Shaping a Minibinder for a Flavobacterial FMN Reductase

A lysine stands beside a cluster of aspartates at one end of our site on an FMN reductase from Flavobacteriales. It belongs to a helix that runs through the site, flanked by loops, and facing it is an 81-residue helical minibinder. Every structure and outcome here comes from computation, with no affinity measured.

Target sequence: MKIIAFAGSNSSTSINKQLVIYASSLLNEDQIEILDLDDYTIPTFDIDIEKAQGFSDEVKRFYHKLVEANVLLISLAEHNACITAVFKSYMDWCSRINSKFLEGKKIFVMSTSPGGYGGKNSLEVGSKLITKLGGEILVDFSLPKFNDNFVEGRITNQELNEELVIKVNEFKNKL

Starting binder: GEEEEYRALRRKYKSKARAEIRKVLKKRGDLSPATLAEVASLRTYYEIRFDNKVAERFPGLDTAALDDDDDDDDDDDDDDQ

A model of the two together, with the target as the first chain:
Amino acid sequence: MKIIAFAGSNSSTSINKQLVIYASSLLNEDQIEILDLDDYTIPTFDIDIEKAQGFSDEVKRFYHKLVEANVLLISLAEHNACITAVFKSYMDWCSRINSKFLEGKKIFVMSTSPGGYGGKNSLEVGSKLITKLGGEILVDFSLPKFNDNFVEGRITNQELNEELVIKVNEFKNKL
Amino acid sequence: GEEEEYRALRRKYKSKARAEIRKVLKKRGDLSPATLAEVASLRTYYEIRFDNKVAERFPGLDTAALDDDDDDDDDDDDDDQ
Repeated sequence: MKIIAFAGSNSSTSINKQLVIYASSLLNEDQIEILDLDDYTIPTFDIDIEKAQGFSDEVKRFYHKLVEANVLLISLAEHNACITAVFKSYMDWCSRINSKFLEGKKIFVMSTSPGGYGGKNSLEVGSKLITKLGGEILVDFSLPKFNDNFVEGRITNQELNEELVIKVNEFKNKL
Repeated sequence: GEEEEYRALRRKYKSKARAEIRKVLKKRGDLSPATLAEVASLRTYYEIRFDNKVAERFPGLDTAALDDDDDDDDDDDDDDQ
């Protein structure tokens, strides 16, 4: 079973990367690869670039990483009540190769933010997009008030951590 | 025996954590609070993975005694060379 985990952000300070890393540790699986969107050089999607140049090696490299996986854990940063521009653009590029490129994938989608909503708008928008692209979302999770509830790589609020553990176990049972 | 296998597993996970932490430090080129948070996330990730593997493979093993015997010398990277 090949598992890929990543944050839907290219920020070096990504709190969603910290969350997805922690959630990944709870799966107790040996074959987890954590990606960083910042490791790819992919421009904002543009149909004129696609028509002129096709798909770059960087787009293909990212696409094949996701297609190889059986399982995805994705933590969606929220910009202006929506997913990030970088996540949308990467999904746009992959969708031009195959509009259902997430078909067959079992997916755990999560979000966090410094505020009380925990990135729930991004979670909602991103979940609809992931489903449209063929992904099967088995569970989701939202962590509010990241700076109050997450310290040194783990959730410190007991009730929120118990919620995540329950969601991880539900996810594992549905795989 | 079981004690030797435990110590080998501990070295393996410490080596994995150090390797990934080195990659992050090289990529970022700084020790900012953001970089240190990423480092802490990787340490915690490999700690949890190691603890889970120990519980699975060595149920009932008293690990506290084994860790006390080796703790200062386990930072050696010889297995990565």

All mutations are in the binder, and each mutant is built on, and compared with, the best design so far.

We begin with R28D/A34V/A40E. In the binder's first helix, Arg28 forms salt bridges with target Asp36 and Asp38; in its second, Ala34 and Ala40 rest against target Thr13 and Glu152. What is the expected affinity change?

Result: A predicted decrease. Binder Asp28 has no stable partner, and Glu40 puts a negative charge beside target Glu152. Both acids plausibly suit these acidic patches poorly.

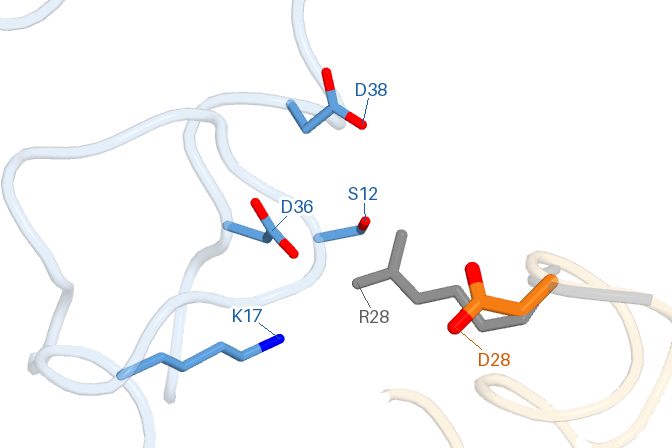
R28D with target Ser12, Lys17, Asp36 and Asp38; in the close-ups, old side chains are gray, new ones orange and target residues blue. Only one of the repeated predictions is pictured each time, with dashes for its possible hydrogen bonds; the description keeps to bonds found in a majority of the models.

In K27N/R28H/E38D/R49H, binder Lys27 and Arg28 pair with the target's aspartates, Glu38 pairs with target Lys17, and Arg49 hydrogen-bonds to the backbone of target Glu29. Would these mutations likely compromise the binder's hold?

Result: Yes, severely, by prediction. No reliable binding arrangement emerges. Removing three positive charges that face acidic regions is a plausible cause.

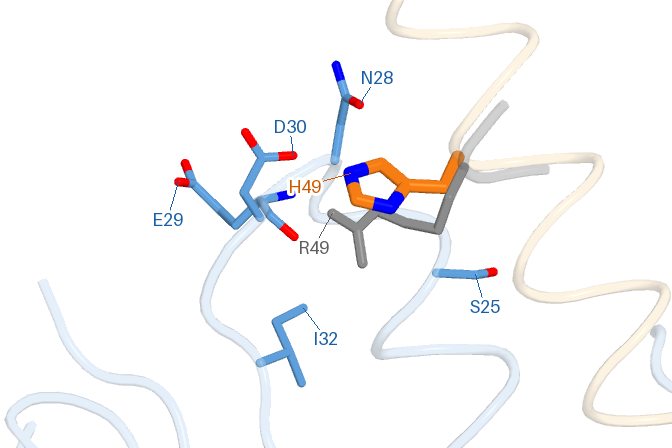
R49H with target Ser25, Asn28, Glu29 and Asp30.

Consider K27Y/A40K/Y45W. Binder Lys27 bridges to target Asp36 and Asp39, Ala40 touches target Glu152, and Tyr45 lies across target Ile21, Ser24, Ser25 and Ile34. Could you tell me whether this is likely to hurt the interaction?

Result: Yes, it likely does. Binder Trp45 gains hydrogen bonds, but Tyr27 trades its salt bridges for a hydrogen bond to target Asp39, and Lys40 hardly reaches target Glu152. The lost charge pairing may outweigh the gains.

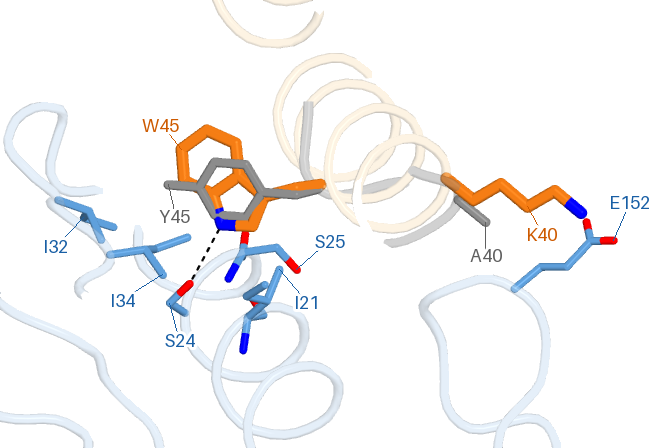
Y45W and A40K with target Ile21, Ser24, Ser25 and Glu152.

R28N/T44V/Y45M/I48A changes binder Arg28, which pairs with target aspartates, and three central residues. Thr44 hydrogen-bonds to the backbone of target Glu152, while Tyr45 and Ile48 cover the target helix from Ile21 to Ser25. Would this be expected to raise or lower binding?

Result: Lower it greatly, most likely. The complex cannot be modelled with confidence. Valine lacks threonine's hydroxyl, and methionine and alanine offer less surface, so several supports may vanish together.

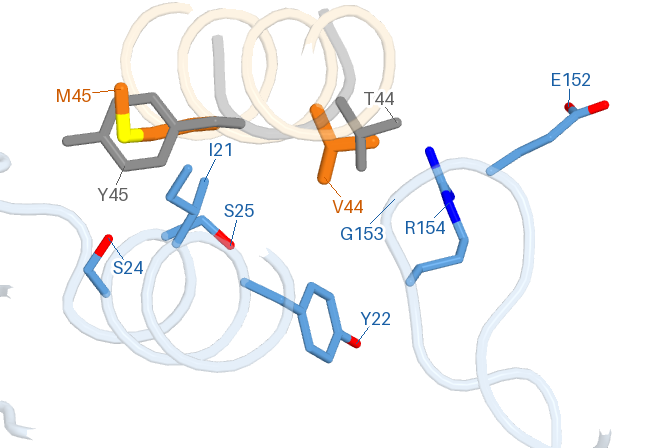
Y45M and T44V with target Ile21, Ser25, Glu152 and Arg154.

In S41A/N52H/D69E, binder Ser41 sits on target Ile21, Asn52 grazes target Ser25 and Asn28, and Asp69, in the third helix, has no lasting contact. Judge this mutant: does predicted binding drop?

Result: No, it climbs, and all three mutations carry forward. Binder Ala41 fits against target Gln18 and Ile21, and His52 settles on target Asn28; Glu69 stays uninvolved. A helix-favoring methyl group beside isoleucine and a ring against the loop may both help, but their shares are unknown.

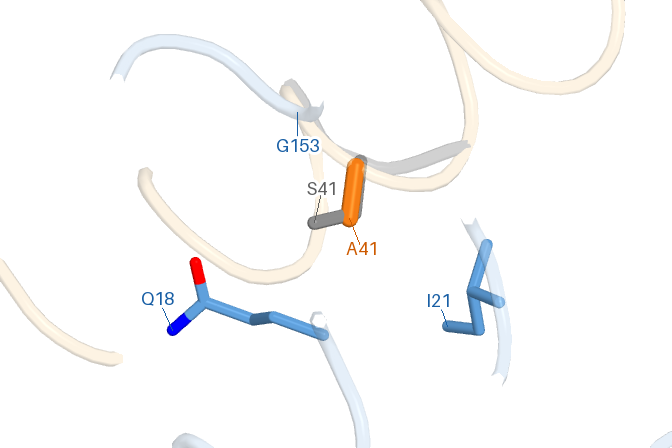
S41A with target Gln18, Ile21 and Gly153.

Now take A34T/A41E/I48L. Binder Ala34 touches target Thr13, Ala41 meets target Gln18 and Ile21, and Ile48 contacts target Tyr22, Ser25 and Arg154. In which direction does this push modelled binding?

Result: Steeply downward, with no dependable placement of the binder. Pressing a charged glutamate against target Ile21 is one suspect, though leucine's different branching could also matter.

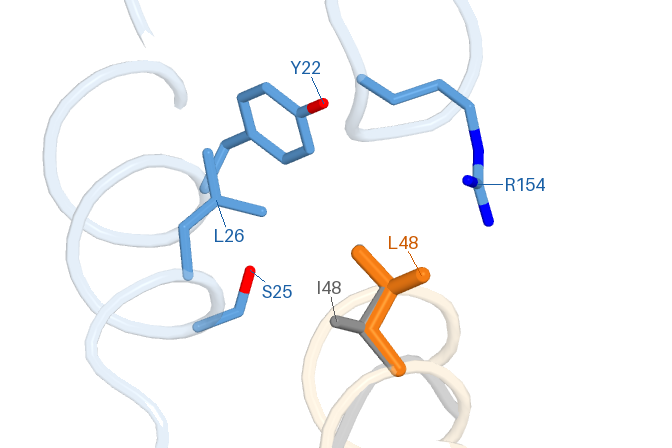
I48L, overlaid on the earlier design's pose, with target Tyr22, Ser25 and Arg154.

E38D/T44S/R49H shortens three side chains. Binder Glu38 pairs with target Lys17, Thr44 lies on the target loop from Glu152 to Arg154, and Arg49 now bridges to target Asp30 as well as bonding to the neighboring backbone. What affinity change should we expect?

Result: A large predicted decrease, and the binder's position becomes uncertain. Histidine probably lacks arginine's reach and charge, while serine gives up a methyl group for packing.

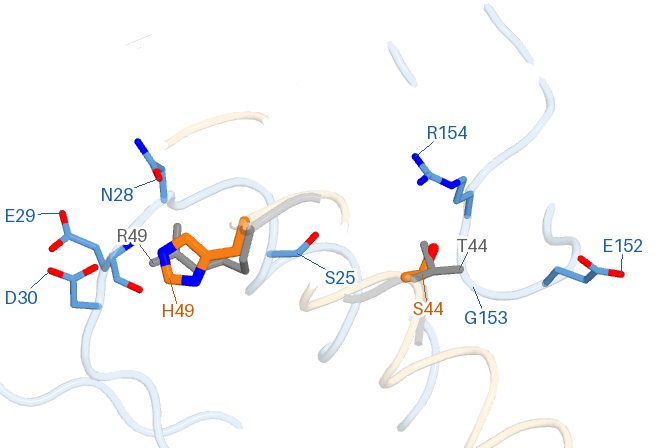
R49H and T44S with target Glu29, Asp30, Glu152 and Arg154.

In R22N/A41V/H52N/L66F, binder Ala41 meets target Gln18 and Ile21, His52 leans on target Asn28, and Arg22 and Leu66 have no regular partners. Is this likely to loosen the binder's hold?

Result: Yes, the hold probably weakens. Binder Val41 additionally reaches target Phe150 and Gly153, and Asn52 still touches target Asn28, but binder Arg28 loses its bridge to target Asp38. Valine may crowd this spot, although the contacts do not settle the cause.

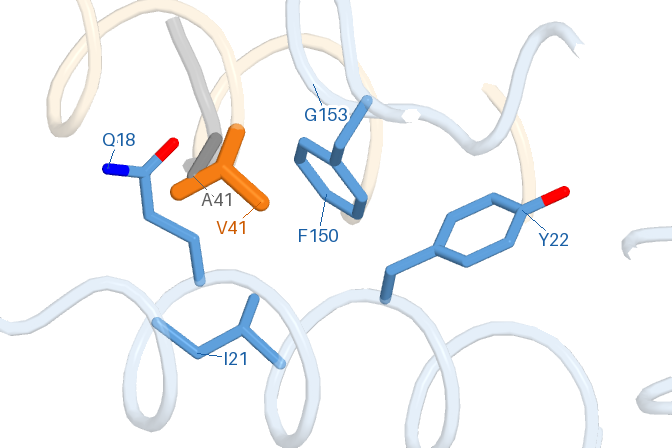
A41V with target Gln18, Ile21, Phe150 and Gly153.

Next comes R28H/V39I/I48V/H52Q. Binder Arg28 pairs with target Asp36 and Asp38, Ile48 spans target Tyr22, Ser25 and Arg154, His52 touches target Asn28, and Val39 makes no consistent contact. Would you say this is likely to hurt the interaction?

Result: Yes, it likely hurts. Binder Gln52 adds a hydrogen bond to the backbone of target Ser25, but His28 forms no salt bridges and Val48 retains only target Ser25. Those losses probably dominate.

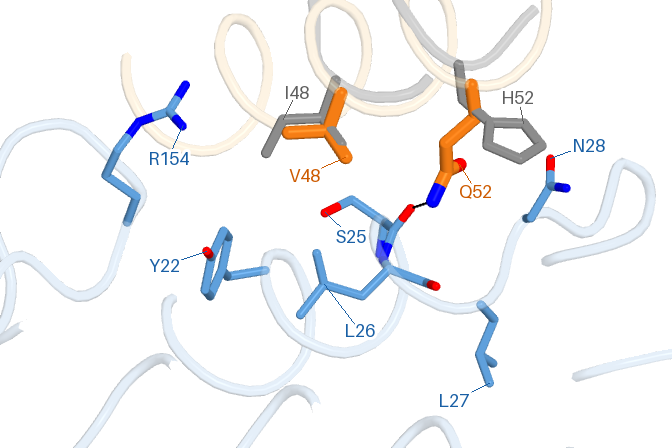
I48V and H52Q with target Tyr22, Ser25, Asn28 and Arg154.

In K27R/L42W/E47D/I48K, binder Lys27 pairs with target Asp36 and Asp39, Leu42 and Glu47 skim target Ile21 and Arg154 respectively, and Ile48 lies against target Tyr22, Ser25 and Arg154. Should predicted binding rise or fall?

Result: Fall sharply, most likely. Binder Arg27 reaches all three target aspartates, but nears target Lys17, and binder Arg28 loses its bridges. Trp42 gains packing, while Lys48 brings charge beside target Tyr22 and Leu26, a setting that probably prefers a nonpolar group.

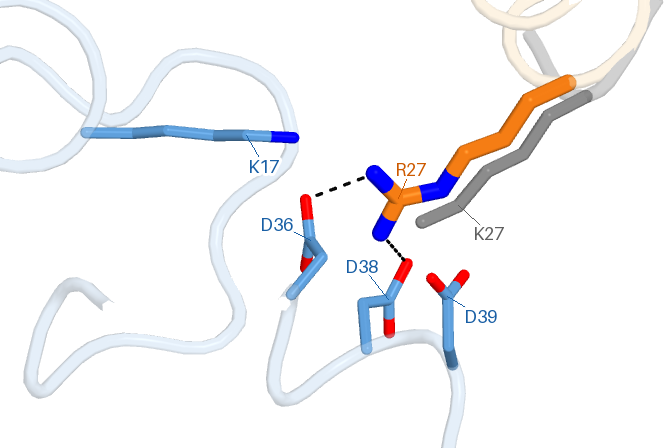
K27R with target Lys17, Asp36, Asp38 and Asp39.

Consider E38D/A41E/L42F/K53M. Binder Glu38 and Lys53 form salt bridges with target Lys17 and Asp30 respectively, while Ala41 and, lightly, Leu42 touch target Ile21. Does computed binding drop?

Result: Yes, drastically, leaving no trustworthy model of the complex. Methionine cannot pair with target Asp30, and both E38D and A41E have appeared in earlier collapses, though never alone.

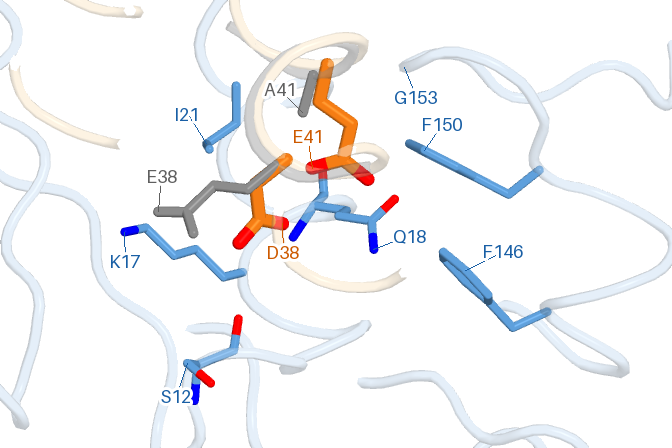
A41E and E38D, overlaid on the earlier design's pose, with target Lys17, Gln18 and Ile21.

In K12E/T35V/E38L/D71A, binder Glu38 pairs with target Lys17 but also lies near the like-charged target Asp36. Binder Lys12, Thr35 and Asp71 make no sustained contact. Which way does this push predicted binding?

Result: Upward, and all four mutations are kept. Binder Leu38 nestles against target Thr13 and Lys17, and Val35 brushes that threonine. Binder Lys27 adds a bridge to target Asp38, while Arg28 leaves target Asp36 and hydrogen-bonds to target Ser12. Lysine has a long hydrocarbon stem, so packing against it while removing repulsion may be worth more than the salt bridge. Still, leucine is not tested alone.

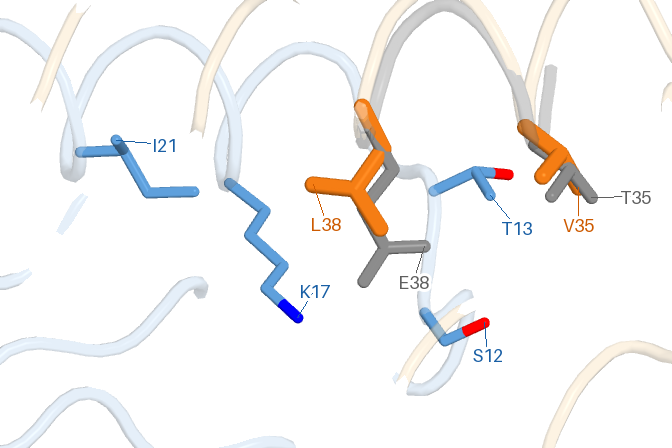
E38L and T35V with target Ser12, Thr13 and Lys17.

Now for K27H/A37Y/L38Y/A40R. Binder Lys27 engages all three target aspartates, Ala37 just reaches target Gln18, Leu38 lies on target Thr13 and Lys17, and Ala40 meets target Glu152. What is the expected affinity change?

Result: A large predicted decrease. Binder Tyr38 hydrogen-bonds to target Lys17 and Arg40 pairs with target Glu152, yet His27 forms no salt bridges, and binder Arg28 and Ala34 leave target Thr13. Lost charge pairing and added bulk could both contribute.

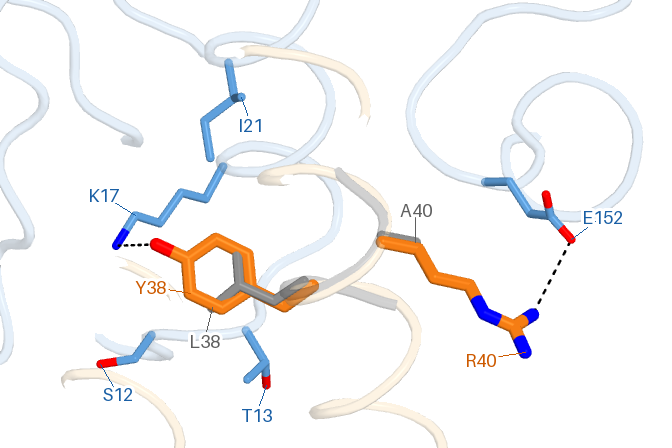
L38Y and A40R with target Thr13, Lys17, Ile21 and Glu152.

In A17L/L31G/A34G, only binder Ala34 has a steady partner, target Thr13; Ala17 is in the first helix and Leu31 in the following loop. Would this likely compromise the binder's hold?

Result: Unlikely; the hold probably stays about the same, and the mutations are not kept. Binder Gly34 scarcely touches target Thr13 and binder Arg28 loses target Ser12 and Thr13, while binder Glu47 pairs with target Arg154. These shifts may cancel, or simply matter little.

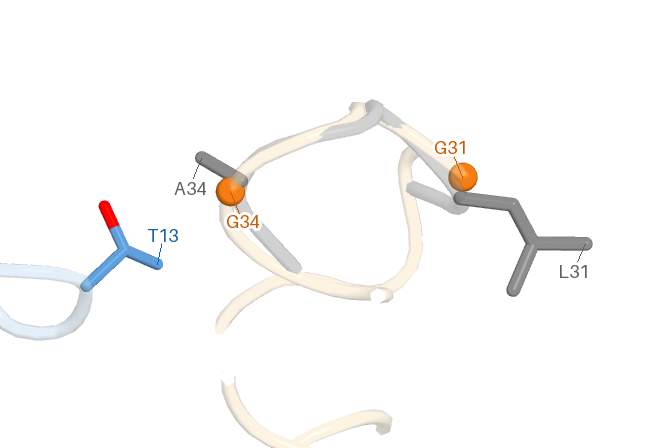
A34G and L31G with target Thr13.

In L38Y/L42M/T44K/Y45S, binder Leu38 contacts target Thr13 and Lys17, Leu42 skims target Ile21, Thr44 bonds to the backbone of target Glu152, and Tyr45 covers target Ile21, Ser24 and Ser25. Can you tell me whether this is likely to hurt the interaction?

Result: Yes, it likely hurts badly. Binder Tyr38 and Met42 both reach target Ile21, but Ser45 leaves little contact where the ring lay. Binder Lys44 loses the backbone bond and sets a positive charge beside target Arg154. These central losses probably overwhelm the added packing.

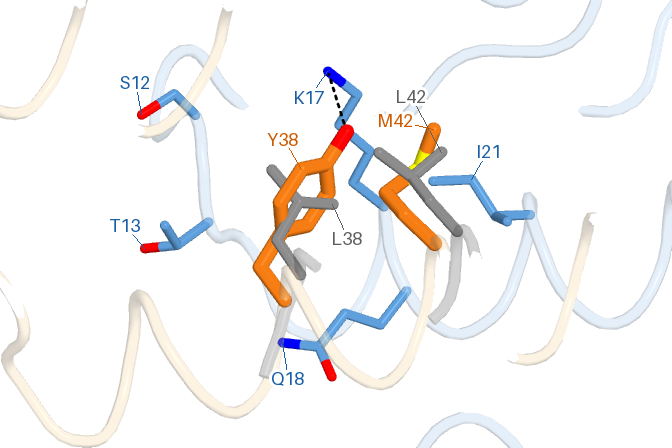
L38Y and L42M with target Thr13, Lys17 and Ile21.

The best design overall carries K12E/T35V/E38L/S41A/N52H/D69E/D71A. It is predicted to bind better than the start, with a confidently modelled interface.

Final binder: GEEEEYRALRREYKSKARAEIRKVLKKRGDLSPAVLALVAALRTYYEIRFDHKVAERFPGLDTAALDDEDADDDDDDDDDQ

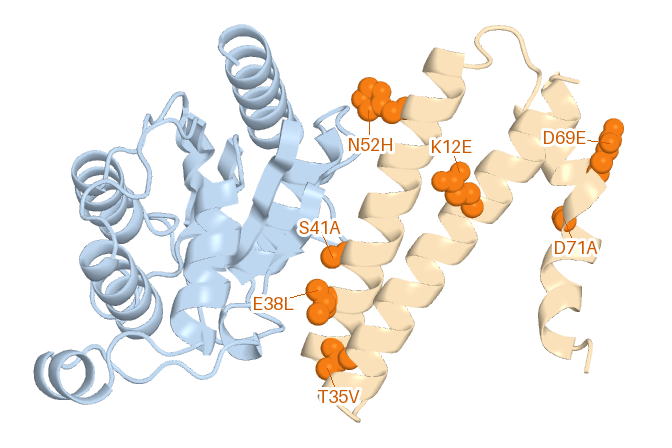
The final complex, with the target pale blue, the binder pale orange and side chains that differ from the start as orange spheres.

What, then, does this target want? Because mutations come in groups, each preference is an inference. The predictions favor positive charge at both ends of the site: binder Lys27 against target Asp36, Asp38 and Asp39, with Arg28 alongside, and binder Arg49 and Lys53 against target Asp30.

Between them, the predictions favor close packing by the binder's second helix: leucine at 38 against target Thr13 and Lys17, alanine at 41 by target Gln18, and tyrosine at 45 and isoleucine at 48 along the target helix. Binder Thr44 supplies a hydrogen bond to the backbone of target Glu152, and His52 meets target Asn28.

On the binder, the predictions discourage removing those positive charges, putting charge at 41, 44 or 48, using aspartate or tyrosine at 38, and shrinking 45 or 48. They also warn that a new contact may cost a more useful one nearby.